The target is the large ribosomal subunit protein uL10 from Leptospirillum.

Target sequence: MANKAQKTSRIEHFRKVASTSSVTVVAEYKGLNVEKLSTLRRSLQTHGGQFTVYKNTLARIGTETTSATPLVPDMKGQVGYVFSENNPLGVIKTLIDYSKENPLFKIKSGVFDGQKVSYQELIELSKVPDRKVLYGQLLGLLQSPLSSFVGGLQQILRKSLYALEERKKQLGN

Starting minibinder: MFEEMLEEMIKDFNELEEKVKEDPKNSGLLRLVKKFKKSFIKLMKDAEKKGNGSKIKVIFIIFRIILRILYEIFEELES

The two are predicted to dock like this:
Amino acid sequence: MANKAQKTSRIEHFRKVASTSSVTVVAEYKGLNVEKLSTLRRSLQTHGGQFTVYKNTLARIGTETTSATPLVPDMKGQVGYVFSENNPLGVIKTLIDYSKENPLFKIKSGVFDGQKVSYQELIELSKVPDRKVLYGQLLGLLQSPLSSFVGGLQQILRKSLYALEERKKQLGN
Amino acid sequence: MFEEMLEEMIKDFNELEEKVKEDPKNSGLLRLVKKFKKSFIKLMKDAEKKGNGSKIKVIFIIFRIILRILYEIFEELES
């Protein structure tokens, strides 16, 4: 059992990382073996993210005064936390791709820049190009004839918004 | 929250638009900022009419990212 100093240290670690992260995702990892969890950690590290496990009671305390507070209802069962400070879209895509290959990794929800996002909303956000690619696309629109504004704008938005419309119809909201 | 999200983003687009207007060399960026503002308003209103709260939230997140990048481009052009 952890003593008071160790519990306080874990709470502060969660608070610090959650406070500096642009995205925090909560996911179930029950049944994943050590090798599969190591693969997840390596993939996240490559894309600027991290996967960390906390006792649920300590994580709930750690969310106080942070943007991660909306995650509290999902802090149940055997869950871990994914954080990214600088590459939220790349980390979201990594998580979505990993969950397809590893069905026991069940993404519950997340917080993106203070907005609570569901699993379905995370899927849609995973289709958005990362910041570096978007920067190049927007620069390209500046240098293009006016007719390309419509095509470029539609391409950026279509991938993100089309599937969300279809999933709402199928799921009934 | 729809009205608050809509008004917040429009205010932020208008602030960038005013800054970009100050220098005529930024006319291309000005057109782009105006185009994204119009697109944001249309997408948000269409999603609200359909009662699609998830789409509203995703549109808001995406356009907040787009707006931050447009600010970066503006700052690069000013430097």
């Amino acid at each position: 059992m952890a003593n008071k100093a160790q519990k306080t240290s874990r709470i502060e670690h969660f608070r610090k990382v959650a406070s500096t992260s642009s995205v925090t995702v909560v996911a179930e990892y029950k049944g994943l073996n050590v090798e599969k969890l190591s693969t997840l950690r390596r993939s996240l590290q490559t894309h600027g993210g991290q996967f960390t496990v906390y006792k649920n009671t300590l994580a709930r305390i750690g969310t106080e005064t942070t943007s991660a507070t909306p995650l509290v209802p999902d802090m149940k069962g055997q869950v871990g936390y994914v954080f990214s400070e600088n590459n939220p879209l790349g980390v979201i895509k990594t998580l979505i791709d990993y969950s397809k290959e590893n069905p026991l990794f069940k993404i519950k929800s997340g917080v993106f820049d203070g907005q609570k996002v569901s699993y379905q909303e995370l899927i849609e956000l995973s289709k958005v190009p990362d910041r570096k690619v978007l920067y190049g696309q927007l620069l390209g629109l500046l240098q293009s004839p006016l007719s390309s504004f419509v095509g470029g704008l539609q391409q950026i938005l279509r991938k993100s918004l089309y599937a969300l419309e279809e999933r709402k119809k199928q799921l009934g909201n | 929250m729809f009205e608050e999200m809509l008004e917040e983003m429009i205010k932020d687009f208008n602030e960038l638009e005013e800054k970009v207007k100050e220098d005529p060399k930024n006319s291309g960026l000005l057109r782009l900022v105006k185009k994204f503002k119009k697109s944001f308003i249309k997408l948000m209103k269409d999603a609200e009419k359909k009662g699609n709260g998830s789409k509203i939230k995703v549109i808001f997140i995406i356009f907040r990212i787009i707006l931050r990048i447009l600010y970066e481009i503006f700052e690069e052009l000013e430097s």

Every structure and binding outcome here comes from computation, and none from experiment.

Do Arg68Val and Glu72Leu, which remove the binder's salt bridges to target Asp113 and Arg131, weaken the predicted interaction? Yes, severely, so the starting design remains the incumbent. Val68 only grazes the target's Arg131, and Leu72 its Tyr135. The likely trouble is that charged partners have been traded for hydrophobic side chains that find little to cover.

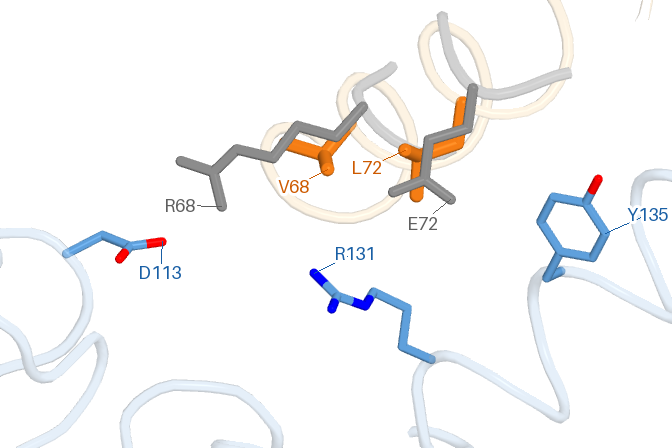
Arg68Val and Glu72Leu near target Asp113, Arg131 and Tyr135, with old side chains in gray, new ones in orange and target residues in blue. Dashes in these pictures mark polar contacts in a single prediction; only those that persist from model to model count as bonds in the text.

Binder Val58 rests against target Glu121 and Leu164, while Glu72 pairs with Arg131. Would Val58Ile with Glu72Asp make a stronger or weaker binder? Weaker, by prediction, and both are dropped. Ile58 adds target Leu125 and Asp72 keeps the salt bridge, so the contacts don't explain the decline.

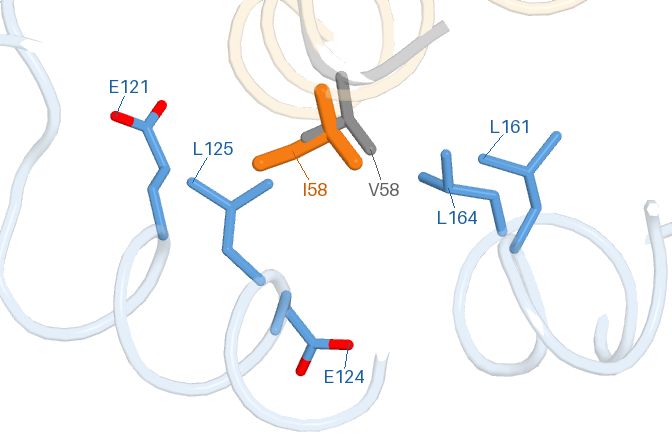
Val58Ile among target Glu121, Glu124, Leu125, Leu161 and Leu164.

If we make Met5Arg and Ser39Glu, where the binder only brushes target Gln115 and Leu157, do we lose affinity? No, we gain it in the model, and this design becomes the incumbent. Arg5 hydrogen-bonds to Gln115, while Glu39 still hardly reaches Leu157. The new bond may help, but this step cannot separate the two replacements.

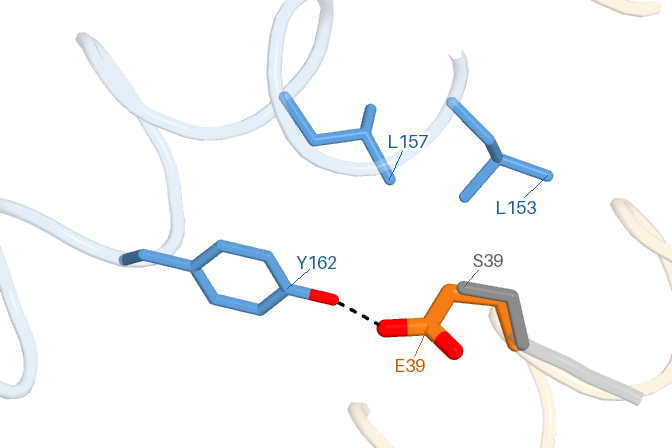
Ser39Glu near target Leu153, Leu157 and Tyr162.

On the binder's second helix, Lys35 skims target Phe149 and Leu153, and Phe36 presses against Leu138 and Leu153. Do Lys35Val and Phe36Asn weaken the interaction? No, it is predicted to tighten, and both join the incumbent. Val35 settles against target Phe149 and Val150, Asn36 keeps Leu153, and binder Ile66 now meets Leu138 and Leu157. Valine plausibly suits this greasy patch better than lysine, and removing the bulky ring may let the helices seat differently.

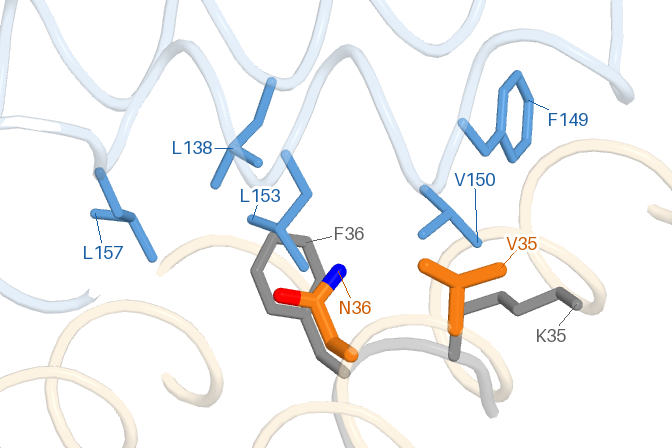
Lys35Val and Phe36Asn with target Leu138, Phe149, Val150, Leu153 and Leu157.

Binder Val58 now lies against target Glu121 and Glu124, and Arg68 still pairs with Asp113. Would Val58Trp with Arg68Pro give a stronger or weaker binder? Much weaker, the model says, and the incumbent stays. Trp58 reaches target Glu124, Leu125 and Leu164, but Pro68 has no salt bridge. Proline also lacks the backbone hydrogen that a helix relies on, so it may disturb the binder's third helix.

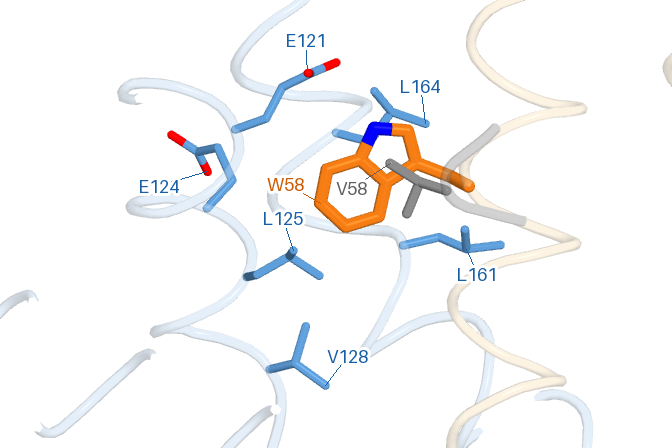
Val58Trp among target Glu121, Glu124, Leu125, Val128, Leu161 and Leu164.

Do we lose affinity with Lys42Arg and Lys55Arg, at binder positions that lightly touch target Gln154 and Leu161? No, predicted affinity holds about level, and the incumbent is unchanged. Arg42 stays at the fringe, while Arg55 hydrogen-bonds to the backbone of target Leu161. Both keep their charge, and an exposed hydrogen bond competing with water may be worth little.

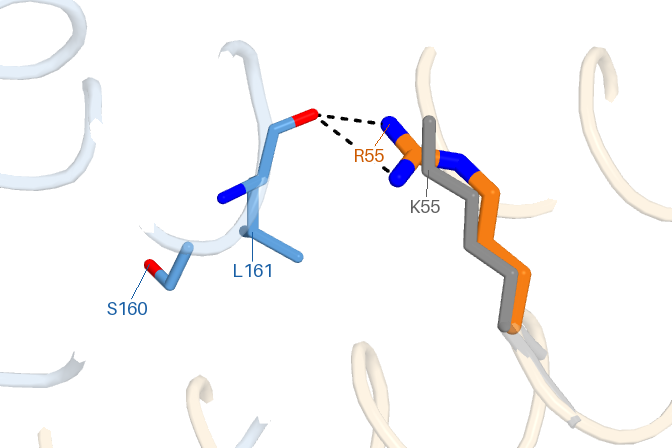
Lys55Arg beside target Ser160 and Leu161.

In the incumbent, Glu39 leans on target Leu153 and hydrogen-bonds to Tyr162, while Glu72 pairs with Arg131. Do Glu39Leu and Glu72Asp weaken the interaction? Yes, the modelled interaction weakens, and neither is kept. Leu39 contacts target Leu153 and Gln154 but cannot make the hydrogen bond. Asp72 again retains its salt bridge, though its presence in a second weaker design raises the possibility that the shorter acid pairs less well.

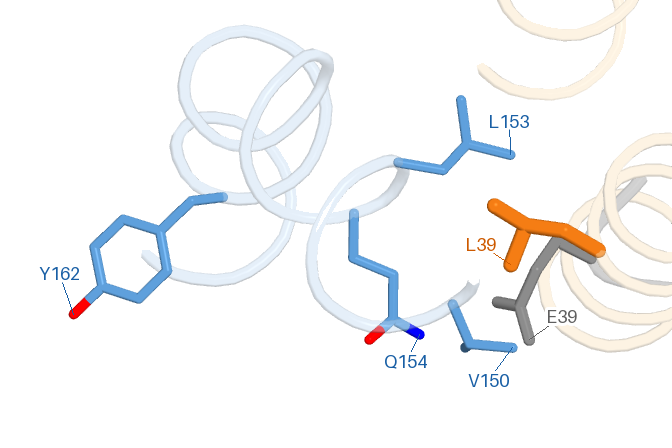
Glu39Leu near target Val150, Leu153, Gln154 and Tyr162.

Binder Val58 sits by target Glu121 and Glu124, and Ile69 nestles among Arg131, Leu134, Tyr135 and Leu138. Is the binder stronger or weaker with Val58Phe and Ile69Val? The prediction is weaker, so the incumbent stands. Phe58 spreads over a broad patch that includes target Leu125, Val128 and Leu161, while Val69 loses Arg131. Binder Arg31 and Asn36 also lose contacts, suggesting that extra bulk at 58 may unseat the neighbouring helix, though the smaller residue at 69 could contribute.

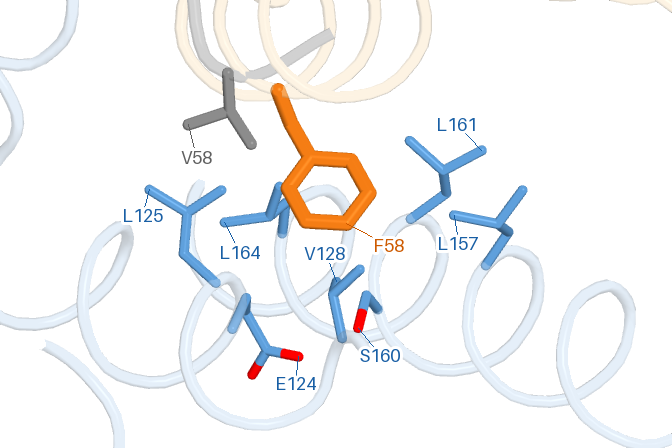
Val58Phe with target Glu124, Leu125, Val128, Leu157, Ser160, Leu161 and Leu164.

If we make Val35Leu, at the binder's contact with target Phe149 and Val150, and Arg68Trp, at its salt bridge with Asp113, do we lose affinity? Yes, computed affinity falls, and both are set aside. Leu35 adds target Leu153, and Trp68 finds Ser22, Pro88 and Phe112. That new packing apparently fails to repay the missing salt bridge and the loss of binder Ile66's and Ile73's contacts with target Leu138.

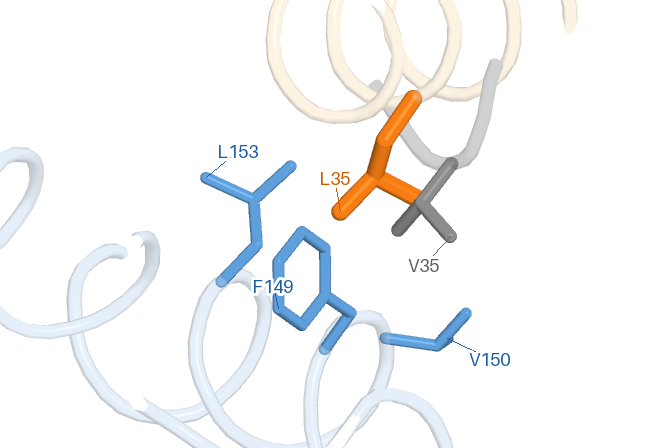
Val35Leu against target Phe149, Val150 and Leu153.

Binder Leu29 rests on target Leu142, while Lys57 forms a salt bridge with Glu121 and a hydrogen bond to the backbone of Lys116. Do Leu29Ile and Lys57Tyr weaken the interaction? Yes, sharply in the prediction, and the incumbent stays. Ile29 scarcely reaches Leu142, and Tyr57 lies against target Gln115, Val117 and Glu121 without either polar link. Losing lysine's well-matched charge is a likely cost, perhaps compounded by isoleucine's different branching.

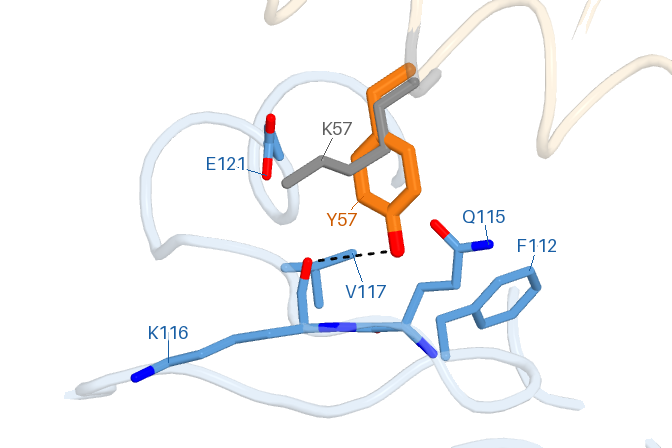
Lys57Tyr near target Phe112, Gln115, Lys116, Val117 and Glu121.

Would Ile69Phe and Glu72Gln, which alter the binder's contact with target Leu134, Tyr135 and Leu138 and its pairing with Arg131, make it stronger or weaker? Far weaker, as computed, and neither carries forward. The model cannot place this binder reliably, so there are no new contacts to trust. An oversized ring at 69 and a neutralized charge at 72 are both possible causes.

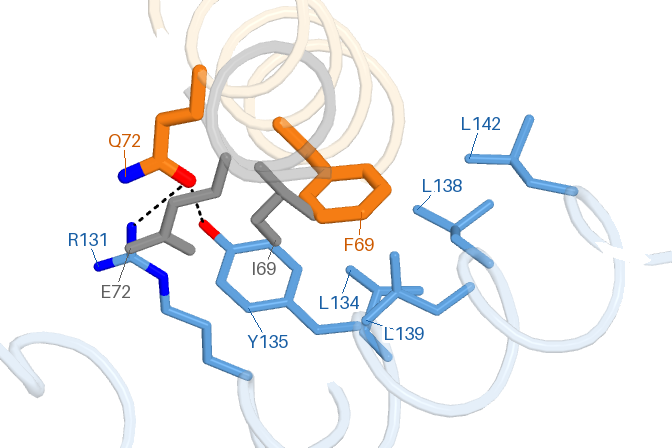
Ile69Phe and Glu72Gln with target Arg131, Leu134, Tyr135, Leu138, Leu139 and Leu142.

Binder Ile61 touches target Phe112 and Leu125, and Ile65 touches Leu89 and Phe112. Do we lose affinity with Ile61Leu and Ile65Thr? No, it is expected to stay much the same, and the incumbent keeps its place. Leu61 preserves its contacts and adds target Gln115, Thr65 makes only glancing contact, and binder Arg64 gains a hydrogen bond to the backbone of target Asp113. Either position 65 is forgiving or the gains offset its lost packing.

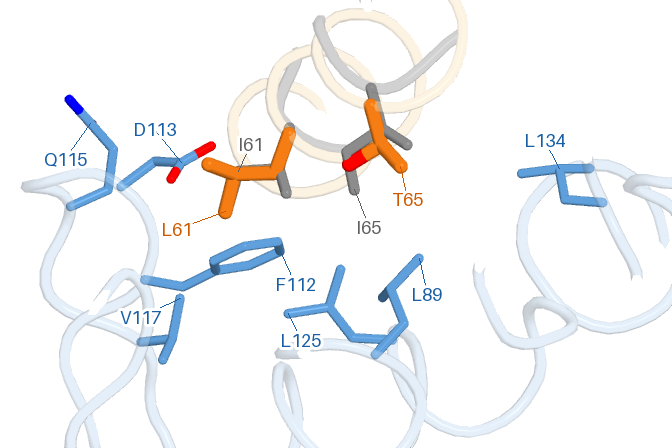
Ile61Leu and Ile65Thr near target Leu89, Phe112, Asp113, Gln115, Val117, Leu125 and Leu134.

Binder Ile69 and Ile73 together cover target Leu134, Tyr135, Leu138 and Leu139. Do Ile69Glu and Ile73Trp weaken the interaction? Yes, the predicted loss is large, and both are discarded. Glu69 forms a salt bridge with target Arg131 but abandons the hydrophobic patch, while Trp73 keeps Tyr135 and Leu139 and loses Leu138. The new ion pair seems a poor substitute for that nonpolar cover.

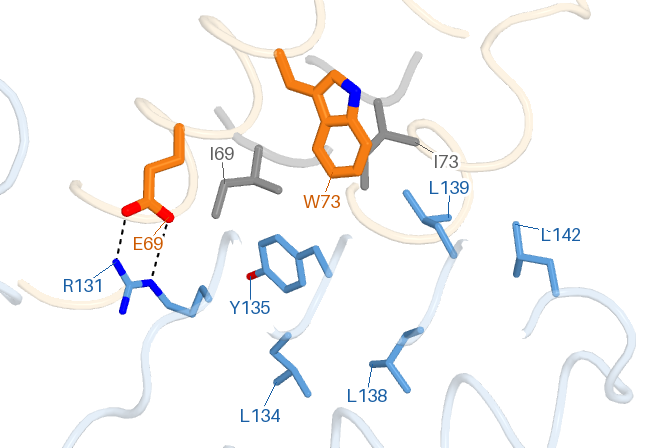
Ile69Glu and Ile73Trp beside target Arg131, Leu134, Tyr135, Leu138, Leu139 and Leu142.

The incumbent's Arg5 by now only grazes target Gln115, while its Leu32 fits against Leu141, Leu142 and Phe149. Would Arg5Met with Leu32Ala be a stronger or weaker binder? Much weaker in the model, so the incumbent remains. The binder shifts on the target, leaving Met5 against Gln115 and Ala32 against Leu146 and Phe149. Since the starting design also has methionine at 5, the likelier cause is that alanine is too small to anchor the second helix.

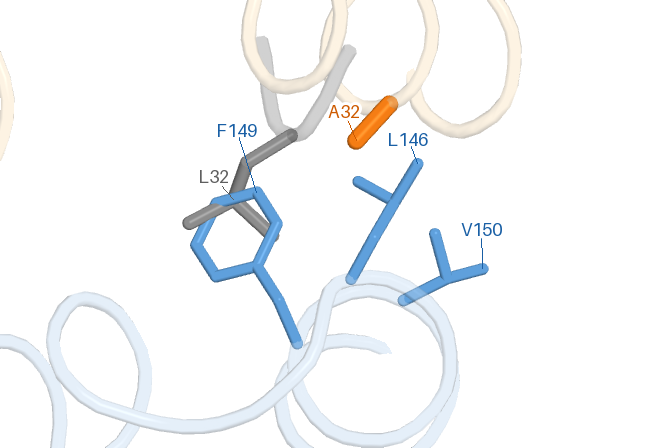
Leu32Ala near target Leu146, Phe149 and Val150, with the earlier binder overlaid on the new pose.

Binder Gly28 lies just within reach of target Leu142, Leu146 and Phe149, and Ile65 meets Leu89 and Phe112. If we make Gly28Arg and Ile65Val, do we lose affinity? No, predicted affinity is roughly maintained, and the incumbent is retained. Arg28 hydrogen-bonds to the backbone of target Leu142 and Ser144 and leans on Leu146, while Val65 keeps only Leu89. As with threonine, a smaller residue at 65 appears tolerable, although its partner could again be compensating.

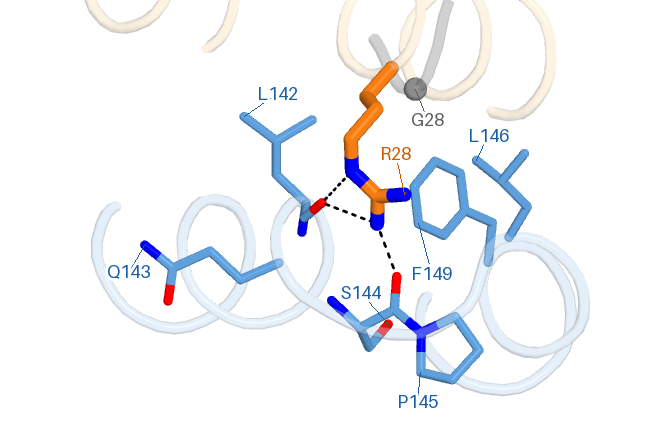
Gly28Arg beside target Leu142, Gln143, Ser144, Pro145, Leu146 and Phe149.

The best design carries Met5Arg, Lys35Val, Phe36Asn and Ser39Glu. It is predicted to bind better than the start, with a confidently modelled interface.

Final sequence: MFEERLEEMIKDFNELEEKVKEDPKNSGLLRLVKVNKKEFIKLMKDAEKKGNGSKIKVIFIIFRIILRILYEIFEELES

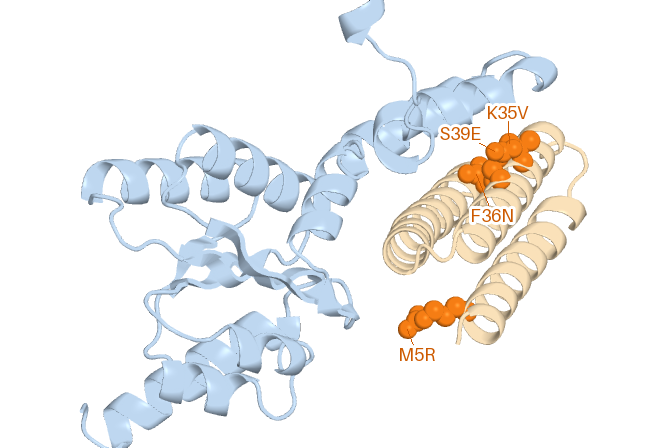
The final complex, with the target in pale blue, the binder in pale orange and side chains that differ from the start as orange spheres.

Because the replacements came in pairs, lessons about single positions are inferences. The predictions favor a binder whose second and third helices cover the target's hydrophobic surface with medium-sized aliphatic side chains. Binder Leu29, Leu32 and Val35 serve the stretch from target Leu141 to Val150, and Ile69 and Ile73 cover Leu134, Tyr135, Leu138 and Leu139. Binder Ile62, Phe63 and Ile66 meet target Leu157 but are never varied. Position 58 does best as a compact valine, and the favored design has asparagine at 36, whereas 28, 42, 55, 61 and 65 allow some latitude.

Around that core, the predictions favor charged side chains with specific partners: binder Lys57 with target Glu121, Arg68 with Asp113, Glu72 with Arg131, and Glu39 with the hydroxyl of Tyr162. They argue against trading these for uncharged residues, shortening Glu72, shrinking Leu32, putting proline in the third helix, placing a charge at 69, or adding aromatic bulk at 58, 69 or 73, even when a replacement brings new contacts.